# Substitutions in a minibinder against a bacterial DRTGG domain-containing protein

A helical methionine, offering a nonpolar surface between a glutamate and an aspartate, distinguishes the site considered here on a bacterial DRTGG domain-containing protein. The binder is a 66-residue miniprotein that approaches it with two helices. All structures and effects on binding are computed, and none has been tested experimentally.

Target sequence: MKLKELADLIEGSVVCCPDGLEQDVEYAFASDLMSDVLTVSKDRLVLITGLANMQAVRTAEMADILAVVFVRGKTISQDMIRLAEENGIVLIESPYTMFRASGVLYGKGLKPVY

Starting binder sequence: SRAQLRVKRFFRRAMREFFAGLREAFRLAGITSQEAYTKVEQPQMIIFYDAYDAVIAEVKRREAQQ

Here is the predicted structure of the unmutated complex.
Amino acid sequence: MKLKELADLIEGSVVCCPDGLEQDVEYAFASDLMSDVLTVSKDRLVLITGLANMQAVRTAEMADILAVVFVRGKTISQDMIRLAEENGIVLIESPYTMFRASGVLYGKGLKPVY
Amino acid sequence: SRAQLRVKRFFRRAMREFFAGLREAFRLAGITSQEAYTKVEQPQMIIFYDAYDAVIAEVKRREAQQ
Repeated sequence: MKLKELADLIEGSVVCCPDGLEQDVEYAFASDLMSDVLTVSKDRLVLITGLANMQAVRTAEMADILAVVFVRGKTISQDMIRLAEENGIVLIESPYTMFRASGVLYGKGLKPVY
Repeated sequence: SRAQLRVKRFFRRAMREFFAGLREAFRLAGITSQEAYTKVEQPQMIIFYDAYDAVIAEVKRREAQQ
């Protein structure tokens, strides 16, 4: 599905990199543990996390992740946006909890990593 | 650049190996608290990213001299 469709499905607000919304996303990984995120080797992946800090964006960059969904309406800082823009990473804020966001996207056909 | 991509790949691999070891150490100690683990992991990730940034900066400095 397109990242734009993904954002709409979870009541998401796109806070940076809107040019990336036409990218296809195929996999999702939901975690607050960034060392687990580093083990993922799937292309076209979205990270779903409640950890709204620079570490999450740095990990997404390191792992070549397309987009990060920050759940529970977490605030995304300007430093996070700047780093994401430098690397073309789409940042999305959702009011949903991690479980609800994951369930909606899984039900719409996003694949698990494992 | 190719040099920057090689540095990124190396750091990703090094970090994966380090944090796998850190998790194993917690398992062997019988520590199952995710909160306790996260309090140890997060500072270590900062150290790795700072080191990564330092290496990337040096690579860029040398590339600018060419």

In the starting model, binder Lys8, Phe11 and Arg12 of helix 1 and Tyr49 and Tyr52 of helix 2 surround this methionine, target Met62. Binder Phe19, Arg23, Glu41 and Met45 gather around target Ser35. Each candidate is made from and compared with the reference, the best design so far, which is initially the starting binder.

## R16P

The R16P substitution is predicted to be neutral with respect to affinity. Proline rests against target Leu38, as the helix 1 arginine does. Although proline usually strains a helix, no net penalty appears here, and the reference is unchanged.

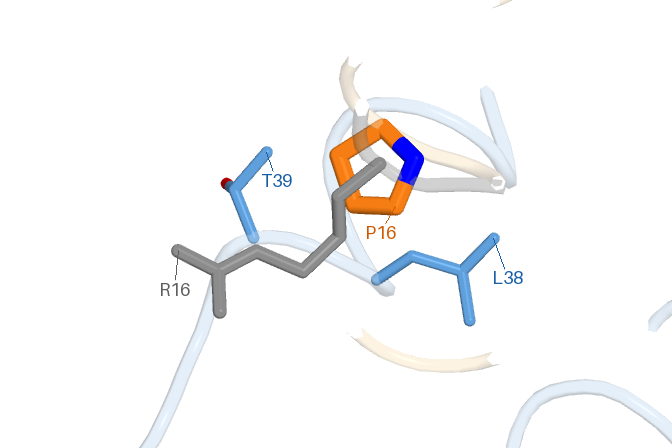
R16P near target Leu38 and Thr39, with the old side chain in gray, the new one in orange and target residues in blue. These views use one predicted model apiece and draw its polar contacts as dashes; the description keeps to bonds found in a majority of the models.

## F19Y/T38S

Our reading of F19Y/T38S is that it probably makes no real difference to modelled affinity. On helix 1, Tyr19 preserves the ring contact with target Ser35, while position 38 on helix 2 only grazes target Leu33 as either residue. Neither conservative substitution is retained.

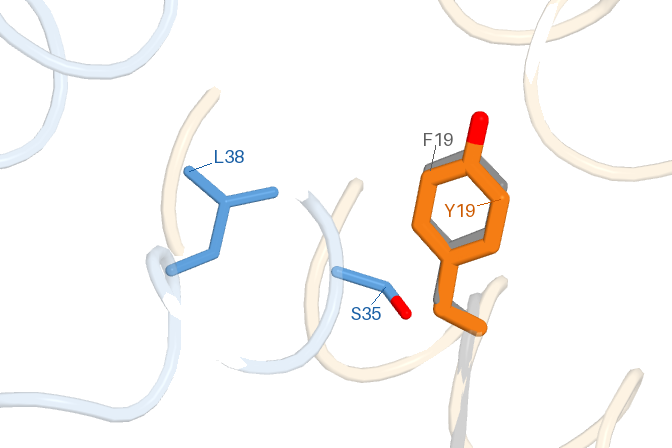
F19Y beside target Ser35 and Leu38.

## E41K

The computed binding outlook for E41K is likely negative. Glu41 on helix 2 lies against target Leu33 and hydrogen-bonds to both the backbone and side chain of target Ser35. With lysine, the model finds no reliable binding arrangement, plausibly because an ammonium group cannot accept hydrogen bonds as a carboxylate does. The binder keeps Glu41.

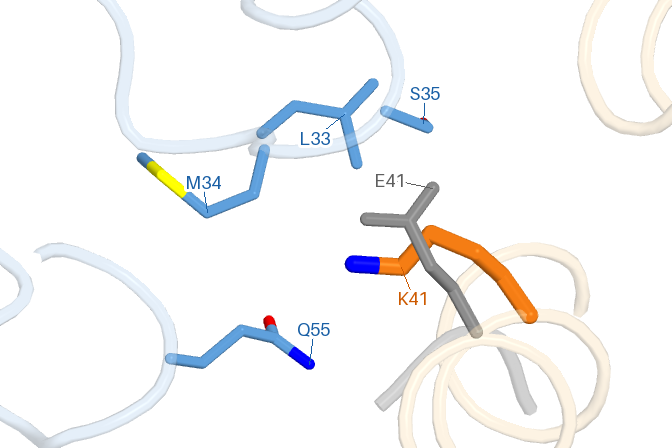
E41K with target Leu33, Met34, Ser35 and Gln55.

## F11I/Y52F

The F11I/Y52F substitutions are expected to leave affinity about the same. Ile11 on helix 1 and Phe52 on helix 2 both maintain contact with target Met62, although the hydrogen bond from the tyrosine to target Glu61 disappears. Nonpolar contact may suffice at these positions. The pair is not carried forward.

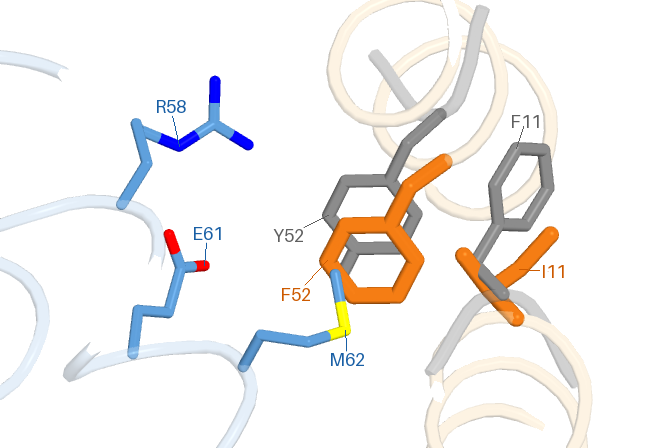
F11I/Y52F near target Arg58, Glu61 and Met62.

## Y52F

We read Y52F alone as probably making no real difference to predicted affinity. Removing the hydroxyl eliminates the hydrogen bond to target Glu61 but leaves the ring against target Met62. Isolated in this way, that bond appears to contribute little. The reference stands.

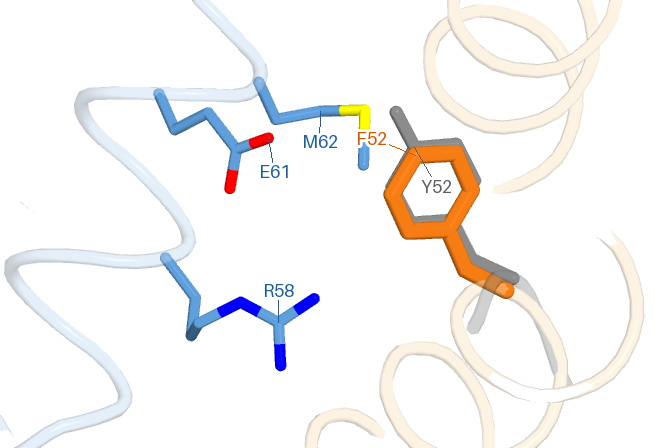
Y52F beside target Arg58, Glu61 and Met62.

## F19H

For F19H, the predicted binding outlook is strongly negative. Binder Phe19 covers target Ser35, whereas the histidine candidate cannot be placed on the target with confidence. Since tyrosine is tolerated in F19Y/T38S, the position seems to need a six-membered, largely nonpolar ring, for which the smaller, more polar imidazole is a poor replacement. The phenylalanine stays.

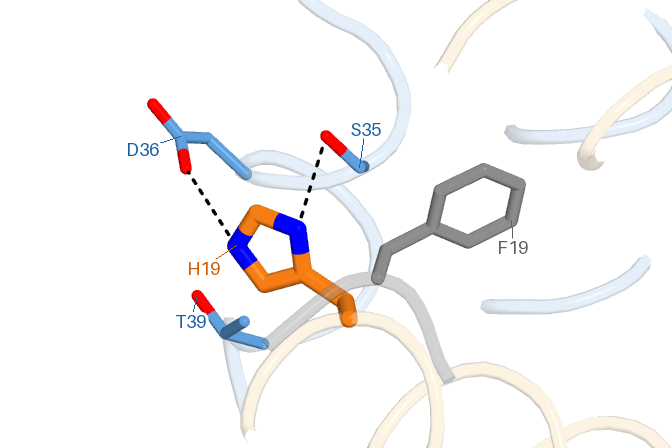
F19H with target Ser35, Asp36 and Thr39.

## R12M

The R12M substitution is neutral with respect to computed affinity. Methionine preserves the packing of this helix 1 position against target Met62 and Ala63, but gives up hydrogen bonds to the backbone of target Leu38 and Val40. Binder Arg16 now bonds to that leucine's backbone, which may compensate. The substitution is not adopted.

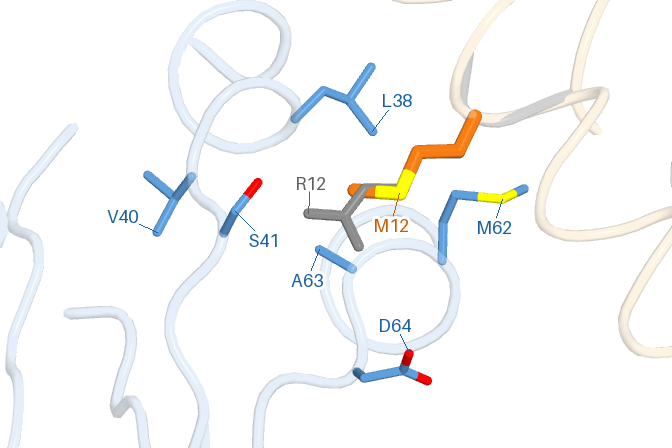
R12M among target Leu38, Val40, Met62 and Ala63.

## F11E/D53R

Our assessment of F11E/D53R is a probable loss in predicted affinity. In the reference, binder Phe11 touches target Met62, and Asp53 on helix 2 forms a salt bridge with target Arg58. The candidate yields no dependable complex. A carboxylate beside methionine and an arginine facing another arginine could each be unfavorable, but their effects cannot be separated. Both are set aside.

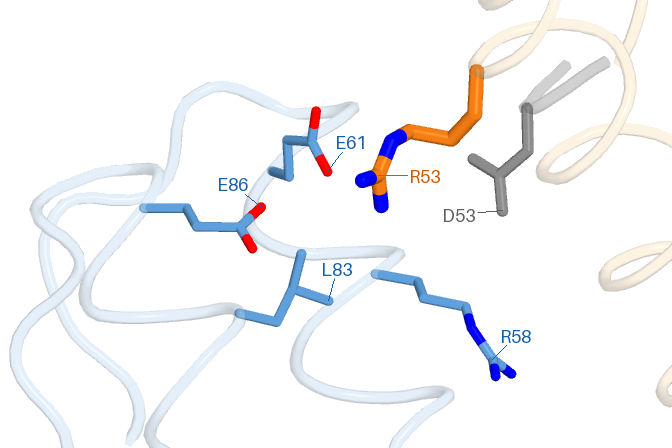
D53R with target Arg58, Glu61, Leu83 and Glu86.

## M45L

The modelled binding outlook for M45L is strongly positive. Met45 on helix 2 contacts target Met34, Ser35 and Gln55; leucine keeps the first and last of these. Binder Glu41 gains a hydrogen bond to the backbone of target Met34, and binder Gln42 gains one to target Asn53. Elsewhere, binder Phe11 leaves target Met62 and binder Tyr52 loses its bond to target Glu61.

Leucine is shorter and less flexible than methionine, and may seat the helix so that its polar neighbors reach their partners. This candidate becomes the reference.

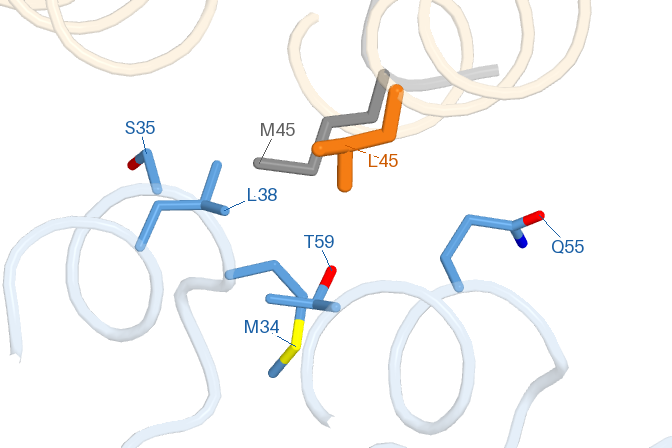
M45L among target Met34, Ser35, Leu38, Gln55 and Thr59.

## Y49M

The Y49M substitution greatly reduces predicted affinity. Tyr49 on helix 2 lies across target Arg58, Thr59 and Met62 and hydrogen-bonds to the threonine's backbone and side chain. Methionine has neither the flat ring nor the hydroxyl, which may explain why no credible bound arrangement emerges. The reference keeps its tyrosine.

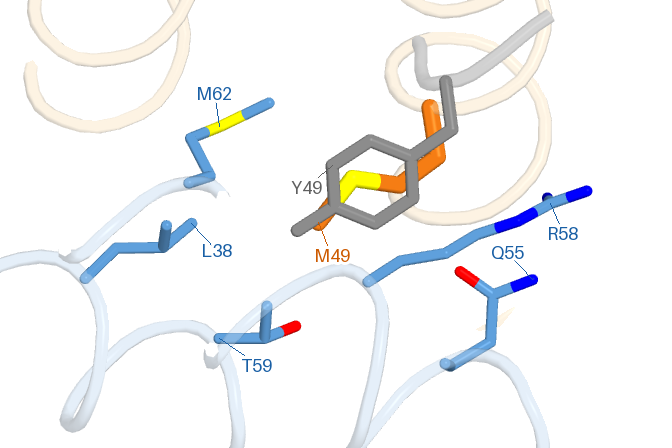
Y49M near target Arg58, Thr59 and Met62.

## Y49M/Y52W

We interpret Y49M/Y52W as probably a large loss in modelled affinity. The tyrosine that engages target Thr59 is again removed, and binder Tyr52, which rests on target Met62, is enlarged. The binder's placement remains uncertain, so a larger ring one turn away apparently cannot stand in for binder Tyr49. Neither substitution is kept.

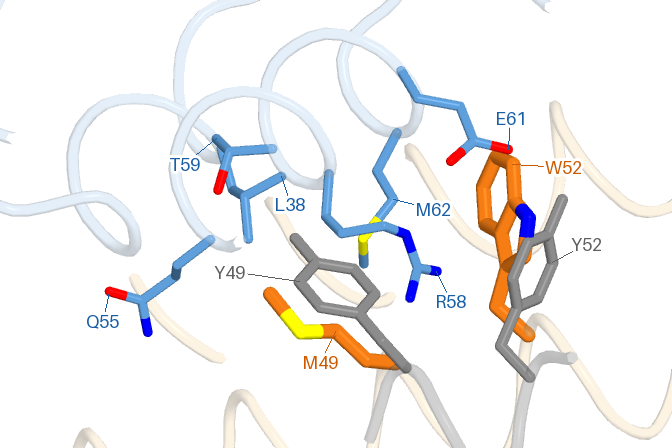
Y49M/Y52W with target Arg58, Thr59, Glu61 and Met62.

## L45N

For L45N, the computed binding outlook is strongly negative. Binder Leu45 sits against target Met34 and Gln55, while asparagine gives no trustworthy model of the complex. Its amide is probably costly to withdraw from water at a position that accommodates nonpolar leucine or methionine. Leucine is retained.

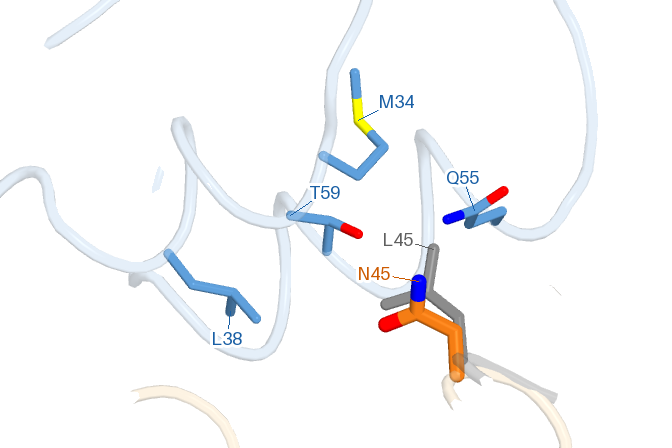
L45N among target Met34, Leu38, Gln55 and Thr59.

## K8M/Y52H

The K8M/Y52H substitutions sharply reduce expected affinity. Lys8 on helix 1 forms salt bridges with target Glu61 and Asp64, bonds to the glutamate's backbone and touches target Met62. Its replacement makes no persistent contact, and the binder shifts, although its His52 still meets the target methionine.

Losing the charge that complements this acidic patch is a plausible cause, but the histidine may also contribute, since neither substitution is examined alone. The reference is unchanged.

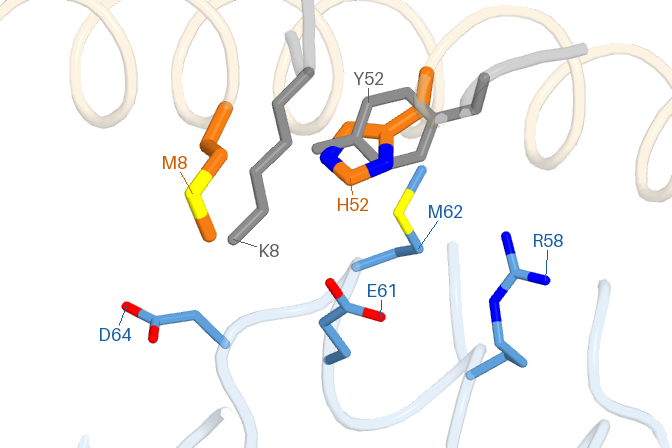
K8M/Y52H near target Arg58, Glu61, Met62 and Asp64.

## Y49L

Our reading of Y49L is probably a large drop in predicted affinity. Leucine touches target Arg58 and bonds to it through the binder backbone, but lacks the tyrosine's contacts with target Thr59 and Met62. Binder Arg12 and Arg16 also each lose an interaction with target Leu38. Hydrophobicity alone seems insufficient here, and the tyrosine remains.

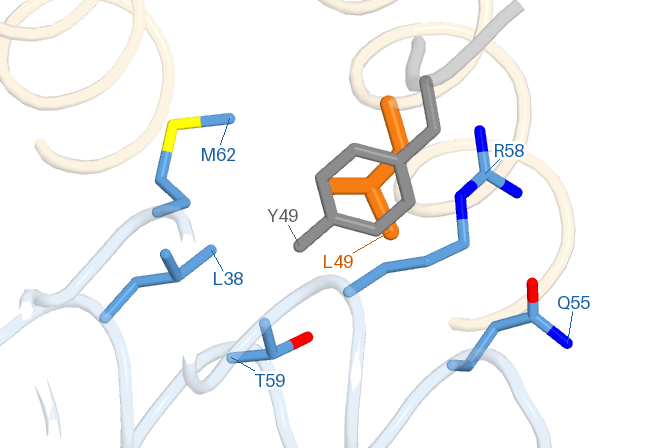
Y49L with target Leu38, Arg58, Thr59 and Met62.

## D53E

The predicted binding outlook for D53E is likely positive. Glutamate preserves the salt bridge from helix 2 to target Arg58, and binder Asp50 now pairs with the same arginine. Binder Tyr52 also regains its bond to target Glu61. The extra methylene may give both carboxylates room to engage one guanidinium group. D53E joins M45L in the reference.

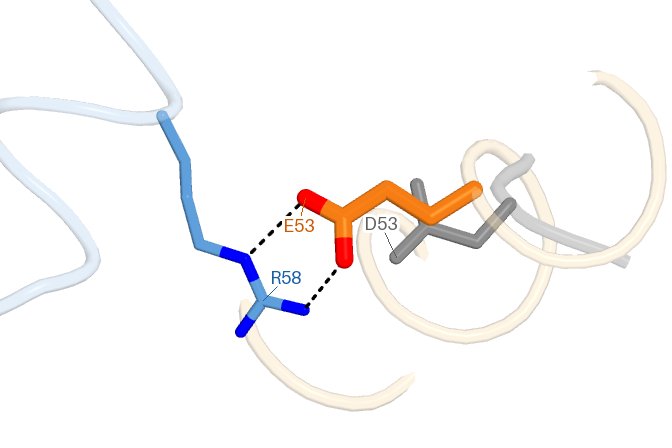
D53E beside target Arg58.

## D50Q

The D50Q substitution reduces computed affinity. Asp50 on helix 2 forms a salt bridge with target Arg58, whereas neutral glutamine finds no lasting partner on the target. This supports the inference that the second negative charge is useful, and the aspartate is kept.

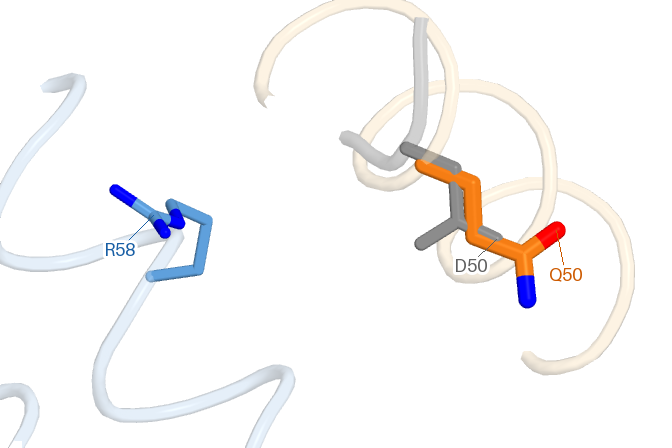
D50Q beside target Arg58.

## R16I/R23K

We read R16I/R23K as a probable gain in modelled affinity. On helix 1, Ile16 retains the packing against target Leu38 and Thr39, and Lys23 retains the hydrogen bond to target Ser35 and salt bridge with target Asp36. Binder Arg12 adds packing against target Leu38.

These nearly unchanged contacts do not clearly explain the gain. Isoleucine may suit the nonpolar leucine surface, but neither substitution can be credited alone. Both enter the reference.

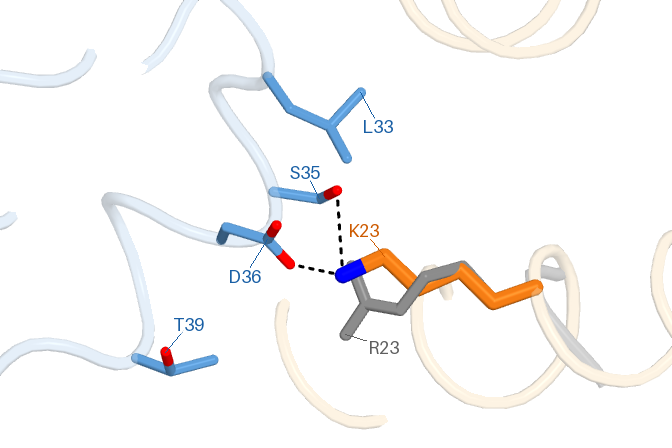
R23K with target Leu33, Ser35, Asp36 and Thr39.

## Y49T

For Y49T, the expected binding outlook is likely negative. Threonine touches target Arg58 but, unlike tyrosine, does not reach target Thr59 or Met62. Binder Lys8 also disengages from target Glu61. As with leucine, the side chain is probably too short to span this surface, even with a hydroxyl of its own. The reference stands.

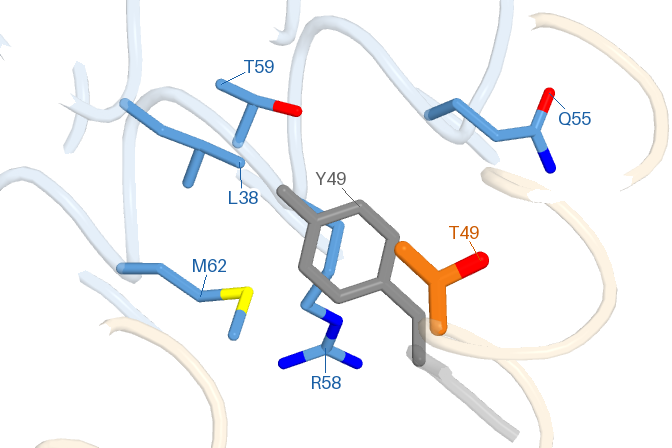
Y49T near target Arg58, Thr59 and Met62.

## R16I/R23K/M45L/D53E and the preferences of the site

The best design in the series carries R16I/R23K/M45L/D53E. It is predicted to bind far better than the starting binder, and its interface is modelled with confidence.

Final binder sequence: SRAQLRVKRFFRRAMIEFFAGLKEAFRLAGITSQEAYTKVEQPQLIIFYDAYEAVIAEVKRREAQQ

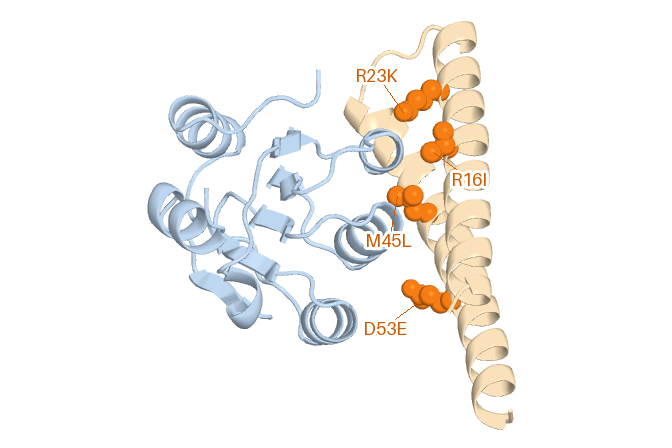
The final complex, with the target in pale blue, the binder in pale orange and side chains that differ from the start as orange spheres.

The predictions favor an interface built on three binder side chains: leucine at 45 against target Met34 and Gln55, tyrosine at 49 across target Arg58, Thr59 and Met62, and phenylalanine or tyrosine at 19 over target Ser35. Around them, they favor complementary polar groups: binder Glu41 accepting hydrogen bonds from target Met34 and Ser35, binder Asp50 and Glu53 sharing target Arg58, and probably binder Lys8 facing target Glu61 and Asp64. Binder Ile16 and Lys23 are favored as a pair, while binder positions 11, 12 and 52 tolerate isoleucine, methionine and phenylalanine, respectively.

On the same computed evidence, a binder should avoid small polar replacements at 19 or 45, nonaromatic residues at 49, a positive charge at 41 and loss of the negative charge at 50. F11E/D53R and K8M/Y52H are also disfavored, although the evidence applies only to each pair as a whole.